# Side-chain changes in a minibinder against an L7ae-like protein

The starting design is a 77-residue minibinder that lays its fourth strand and its first helix against the target, the 50S ribosomal protein L7ae-like protein from Oscillospiraceae.

Target sequence: MTPDLSTCRKVAGIKQTMRALREHRAEKLYIACDADPAVLAPIEALAREENIEIDDRATMAQLGHSAGIAVGAAVIAVLRN

Starting design: GPEPVKEYKFQLTETIFLIAIIQYNPDIPDENKRWYAAFFADRPGQDPMQVEPGEQVATEADAYLYILDMAKFLREQ

Here is the predicted structure of the unmutated complex.
């Protein structure tokens, strides 16, 4: 079951997520289970270094639906308040 | 539905290529969000696997610039 993220403060995509992580603005990540894992490895590594919770159960299509992003999403970072 | 417009291929590593396909989707209601790149990683011996759908942008030119920026970002990882 994919959570409803449409109203959360968030960024989507590899570049925006990496920036949010480096700026310590992310509190949780959603990483698509059907996205290329080697390309996402730097994001996972940084998230673990920062002790950020990672949910990797949803597909790109499911994450897109949950976030209101028509084309899908490989990664979504939920931002701190 | 999405309409492929152009395809680009970049070498990321000795064995991995990035395939980027610029798409236009007229069904997206916001006309400033209809262009985007679909990205795939291509490796010998297996089918391409999607990296990410890319960011939705307003023009084909912006989608192309996003592709160049993404290719540079991925090569630097």
């Amino acid at each position: 079951m994919t959570p409803d993220l449409s109203t959360c403060r968030k960024v989507a995509g590899i570049k925006q997520t990496m920036r949010a992580l480096r700026e310590h603005r992310a509190e949780k990540l959603y990483i698509a289970c059907d996205a290329d894992p080697a390309v996402l490895a730097p994001i996972e590594a940084l998230a673990r270094e920062e002790n950020i919770e990672i949910d990797d159960r949803a597909t790109m299509a499911q994450l897109g639906h949950s976030a209101g992003i028509a084309v899908g999403a490989a990664v979504i970072a939920v931002l701190r308040n | 539905g999405p309409e492929p417009v152009k395809e680009y291929k970049f070498q990321l590593t000795e064995t991995i290529f990035l395939i980027a396909i610029i798409q236009y989707n007229p069904d997206i209601p916001d006309e400033n969000k209809r262009w985007y790149a679909a990205f795939f990683a291509d490796r010998p011996g297996q089918d391409p696997m999607q990296v990410e759908p890319g960011e939705q942008v307003a023009t084909e030119a912006d989608a192309y610039l996003y592709i160049l920026d993404m290719a540079k970002f991925l090569r630097e990882q």

Along binder strand 4, Q50 pairs its backbone with that of target D36, V51 rests on target V39, and E52 hydrogen-bonds to the backbone of target I14. From the binder's helix, D69 forms a salt bridge with target K15, while F73 covers target I14, K15 and M18. All structures and shifts in binding described here are predictions, not measurements.

1. M49H is expected to reduce affinity. The methionine, on strand 4, lies against target D36 and P37, whereas the histidine variant cannot be placed reliably on the target. A shorter, stiffer side chain may follow this loop surface less well.

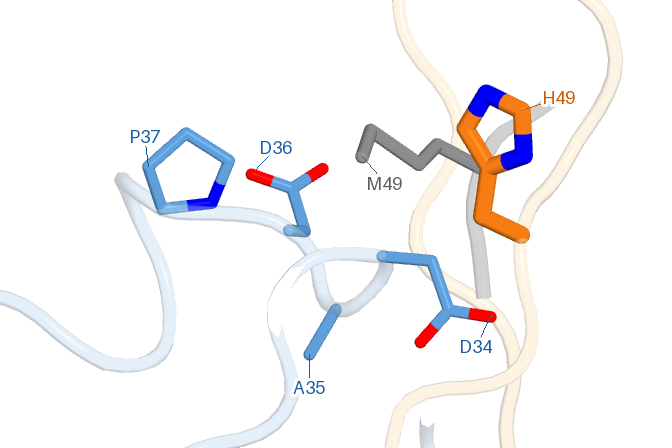
M49H beside target D34, A35, D36 and P37, with the old side chain gray, the new one orange and target residues blue. These views use one predicted model apiece and draw its polar contacts as dashes; a bond that most other predictions lack is treated as absent in the text.

2. With P53D the modelled interface improves, and this variant becomes the parent sequence. Proline sits against target V71, G72 and A73. Aspartate stays against V71 and G72 and adds hydrogen bonds to the G72 backbone, including one from its own main chain. Binder E52 also gains contact with target A73 and A74, bonding to the latter's backbone. Proline has no amide hydrogen, so replacing it plausibly lets the strand pair more fully with this loop.

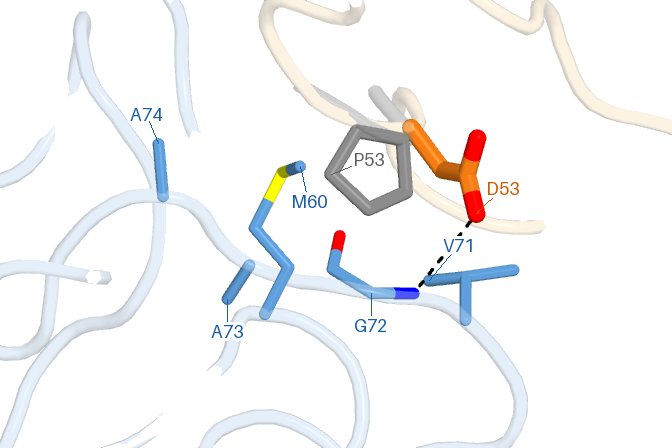
P53D with target M60, V71, G72, A73 and A74.

3. Together, I28A, Q50I and D69L are expected to reduce affinity greatly. In the parent sequence, loop residue I28 touches target A70, Q50 lies against target M60, and D69 pairs with target K15. No dependable complex emerges for the variant. Losing the salt bridge is a reasonable suspect, but these changes are not separated here.

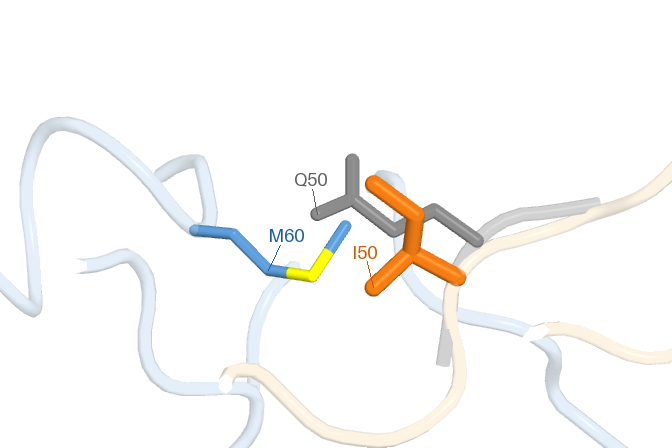
Q50I near target M60, with the variant laid onto the earlier design's pose.

4. The pair R43Y and Q50R is expected to enhance affinity, and both are carried forward. At loop position 43, a salt bridge to target D36 gives way to a hydrogen bond and packing against the same residue. R50 keeps the backbone bond to target D36 and the contact with target M60, while binder A41 eases away from D36. The tyrosine ring may cover the aspartate better, though either change could supply the gain.

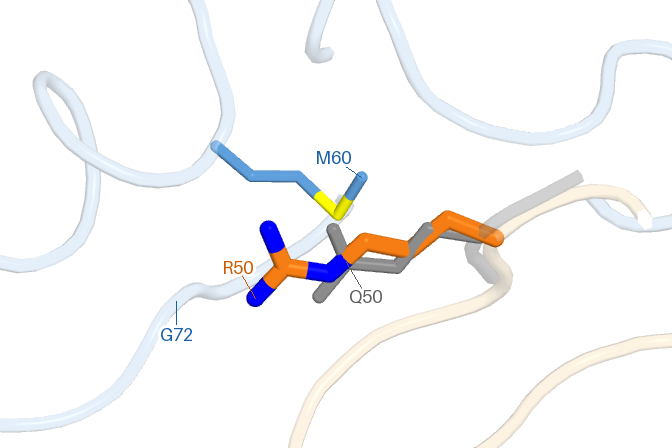
Q50R beside target M60 and G72.

5. Under Y43R, R50E and Q77V, the modelled interface deteriorates sharply, leaving no well-defined binding mode. The changes remove the tyrosine on target D36, reverse the charge beside target M60, and take away the terminal glutamine that in the parent sequence hydrogen-bonds to target R22. Arginine at 43 was accommodated earlier, so suspicion falls more on the others, perhaps on an acid placed near target D36.

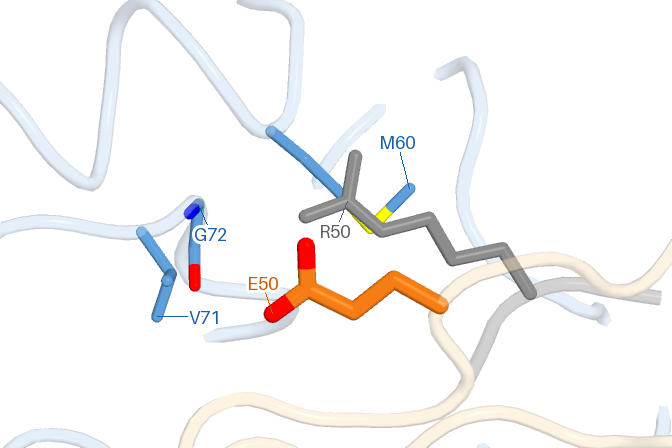
R50E with target M60, V71 and G72.

6. Combining E52I, D53E and F73N is expected to reduce affinity severely. E52 and D53 normally hydrogen-bond to the target backbone, at I14 and A74 and at G72 respectively, and F73 shields the target helix around I14 and M18. The variant has no trustworthy placement, and with strand and helix both altered, no single change can take the blame.

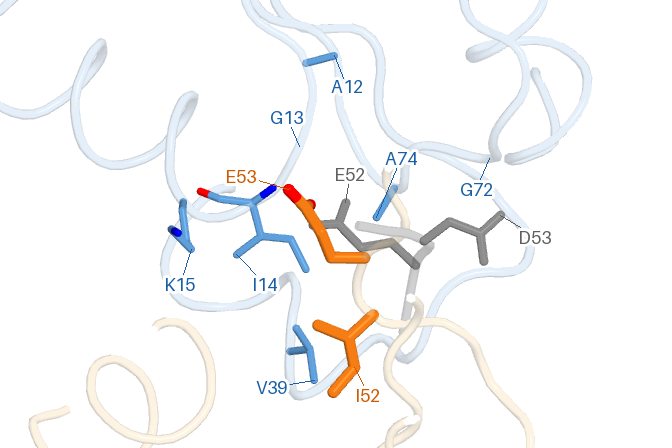
E52I and D53E laid onto the earlier design's pose, among target A12, G13, I14, K15, V39, G72 and A74.

7. V51K alone makes the modelled interface deteriorate badly. Valine meets target V39 in a small hydrophobic contact, and with lysine the binder finds no convincing seat. The likely cost is putting a long, charged side chain into a nonpolar spot.

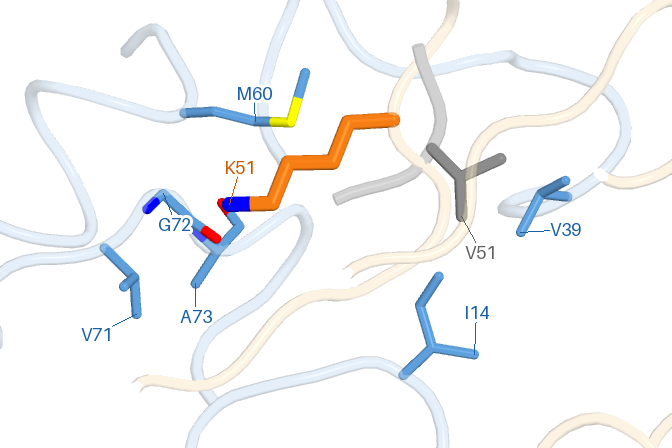
V51K laid onto the earlier design's pose, with target I14, V39, M60, V71, G72 and A73.

8. M49V with D69Q is expected to reduce affinity substantially, and the bound arrangement becomes uncertain. Valine has less reach than the methionine lying on target D36, and neutral glutamine cannot reproduce the salt bridge to target K15. Either loss could matter.

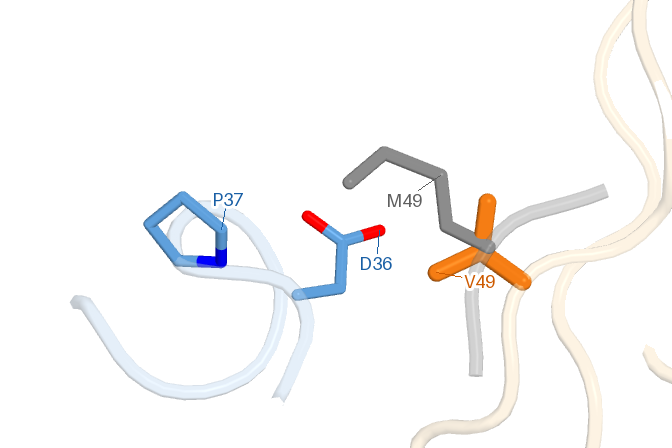
M49V beside target D36 and P37.

9. With E52I by itself, the modelled interface deteriorates greatly. Glutamate fits among target G13, I14, A73 and A74 and hydrogen-bonds to the backbone of I14 and A74. Isoleucine's side chain cannot accept such bonds, and no reliable complex is predicted. Despite its nonpolar neighbours, this site appears to need a polar partner for the target's main chain. This change alone could account for variant 6.

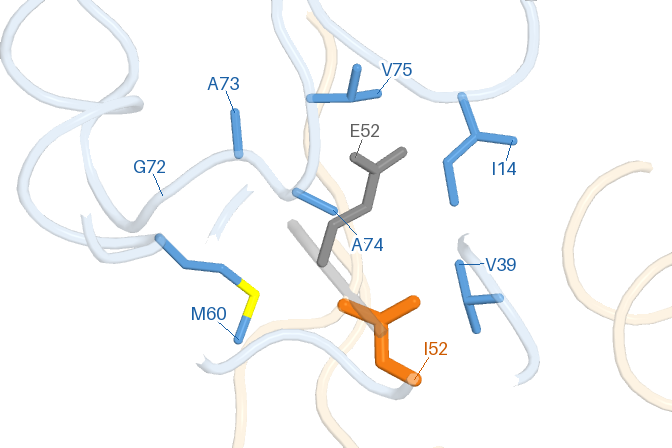
E52I among target I14, V39, M60, G72, A73, A74 and V75.

10. D53V and Q77F together are expected to reduce affinity by a wide margin. Hydrophobic groups replace the aspartate bonded to target G72 and the glutamine bonded to target R22, and the binder's position is left unresolved. Valine still has a backbone amide, so the aspartate side chain may matter in itself, although Q77F clouds that inference.

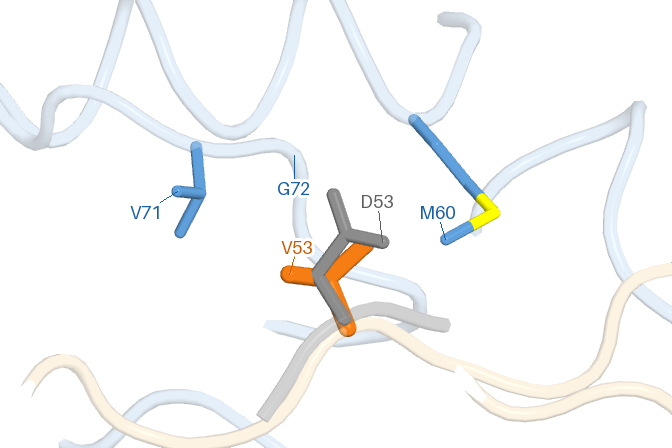
D53V with target M60, V71 and G72.

11. For V51L plus E52W, the modelled interface deteriorates markedly, with no credible docked arrangement. Leucine enlarges the side chain facing target V39, and tryptophan puts a bulky ring where glutamate bonds to the target backbone. Given variant 9, losing the glutamate may be sufficient, which leaves leucine's own effect unknown.

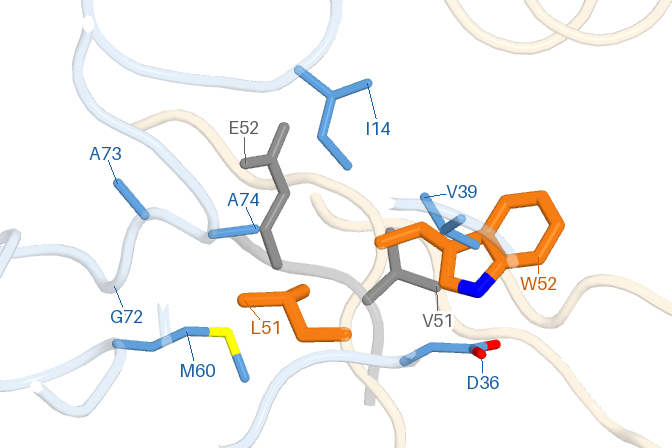
E52W and V51L laid onto the earlier design's pose, with target I14, D36, V39, M60, G72, A73 and A74.

12. V51A and Y66Q are jointly expected to reduce affinity steeply. In the parent sequence V51 sits on target V39, while Y66, on the binder's helix, only grazes target K15. The variant cannot be positioned with confidence. Trimming the hydrophobic contact seems the likelier cause, but Y66Q may contribute.

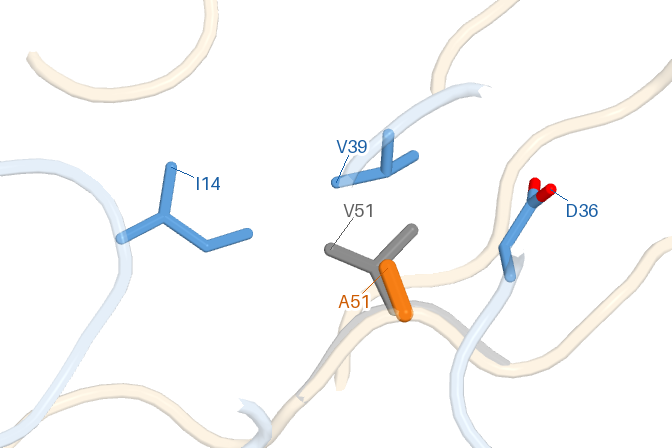
V51A near target I14, D36 and V39.

13. After the single change D69I, the modelled interface deteriorates severely. Isoleucine cannot keep the aspartate's salt bridge to target K15, and no clear binding mode remains. Variants 3 and 8 also removed this charge and fared similarly, which suggests that the ion pair helps hold the binder's helix on the target.

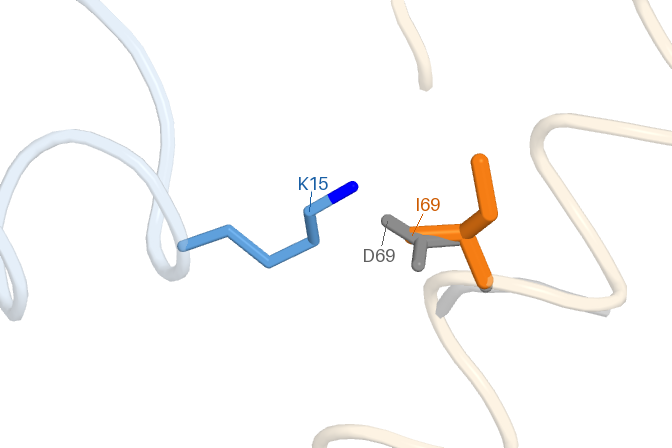
D69I beside target K15, with the variant laid onto the earlier design's pose.

14. The set V51M, F73Y and Q77Y is expected to reduce affinity greatly. It lengthens the side chain on target V39, adds a hydroxyl to the ring covering target I14, K15 and M18, and replaces the partner of target R22. Crowding or a buried hydroxyl could be responsible, but there is no reliable complex from which to judge.

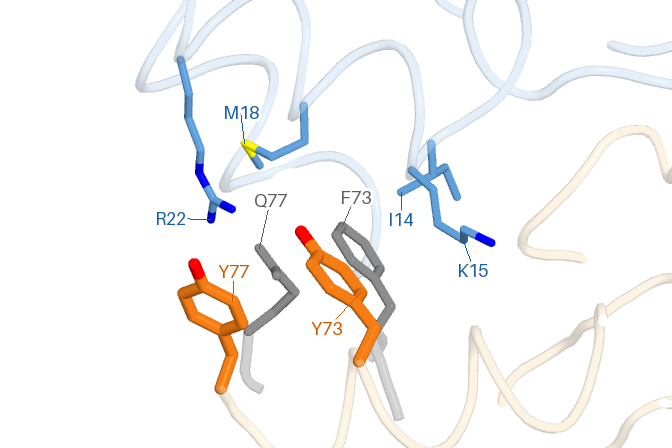
F73Y and Q77Y laid onto the earlier design's pose, with target I14, K15, M18 and R22.

15. A41M is expected to enhance affinity and joins the parent sequence. Alanine, on strand 3, hardly reaches target D36, whereas methionine extends to target V39, probably enlarging the hydrophobic patch that binder V51 makes there. The hydrogen bond from binder Q77 to target R22 disappears, so it seems dispensable.

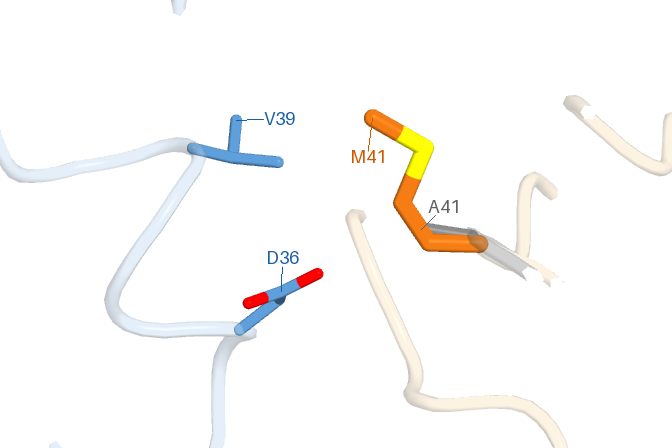
A41M with target D36 and V39.

16. With G54Y, the modelled interface deteriorates sharply. The loop glycine just brushes target V71, while tyrosine lies against target A12, I69 and V71. However, binder E52 loses its contact with target A73 and its bond to target A74, and binder D53 leaves target V71. The ring apparently gains surface at the price of unseating the end of strand 4.

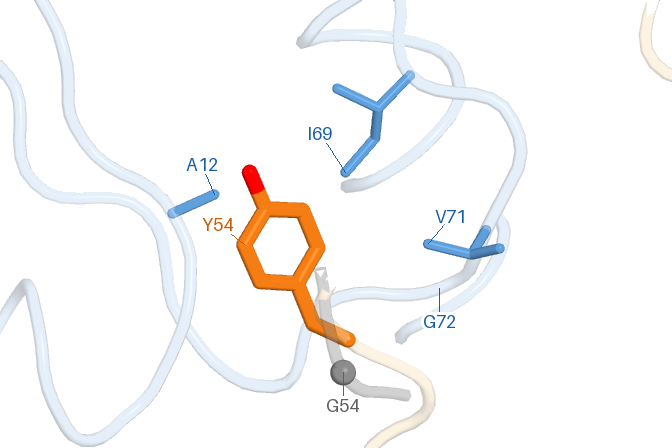
G54Y among target A12, I69, V71 and G72.

17. When F10I, M49K and Y66D are combined, the modelled interface improves, and all three are kept. Position 10, on strand 1, has no persistent target contact before or after. K49 lies against target D36 as methionine did, now with a complementary charge. D66 replaces the tyrosine's packing on target K15 with a salt bridge, alongside that from binder D69. Better charge matching is a plausible explanation, though no change is tested alone.

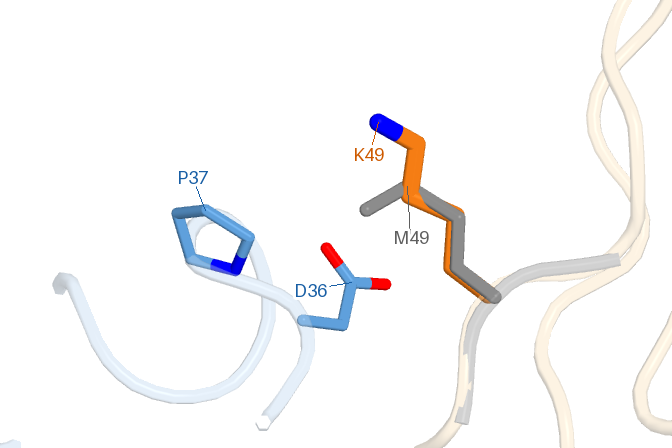
M49K beside target D36 and P37.

The best design overall is variant 17, which carries F10I, A41M, R43Y, M49K, Q50R, P53D and Y66D. Its interface is modelled with confidence, and its predicted binding is far better than that of the start.

Final design: GPEPVKEYKIQLTETIFLIAIIQYNPDIPDENKRWYAAFFMDYPGQDPKRVEDGEQVATEADAYLDILDMAKFLREQ

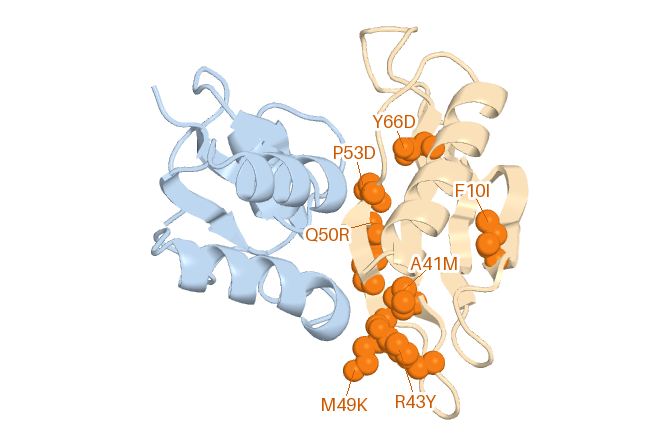
The whole final complex, with the target pale blue, the binder pale orange and side chains that differ from the start as orange spheres.

The predictions favor a binder whose strand 4 satisfies the target's exposed backbone: glutamate at 52 for target I14 and A74, aspartate at 53 for target G72, and main-chain pairing from position 50 to target D36. Target V39 suits nonpolar partners, valine at 51 and methionine at 41. On the binder's helix, they favor aspartate at 69 for target K15. Less certainly, since these were changed only in combination, they favor another aspartate at 66, phenylalanine at 73 over target I14 and M18, and binder Y43, K49 and R50 around target D36. The changes to avoid are a hydrophobic residue at 52, loss of the charge at 69, lysine at 51, histidine at 49, and a bulky ring in place of the glycine at 54.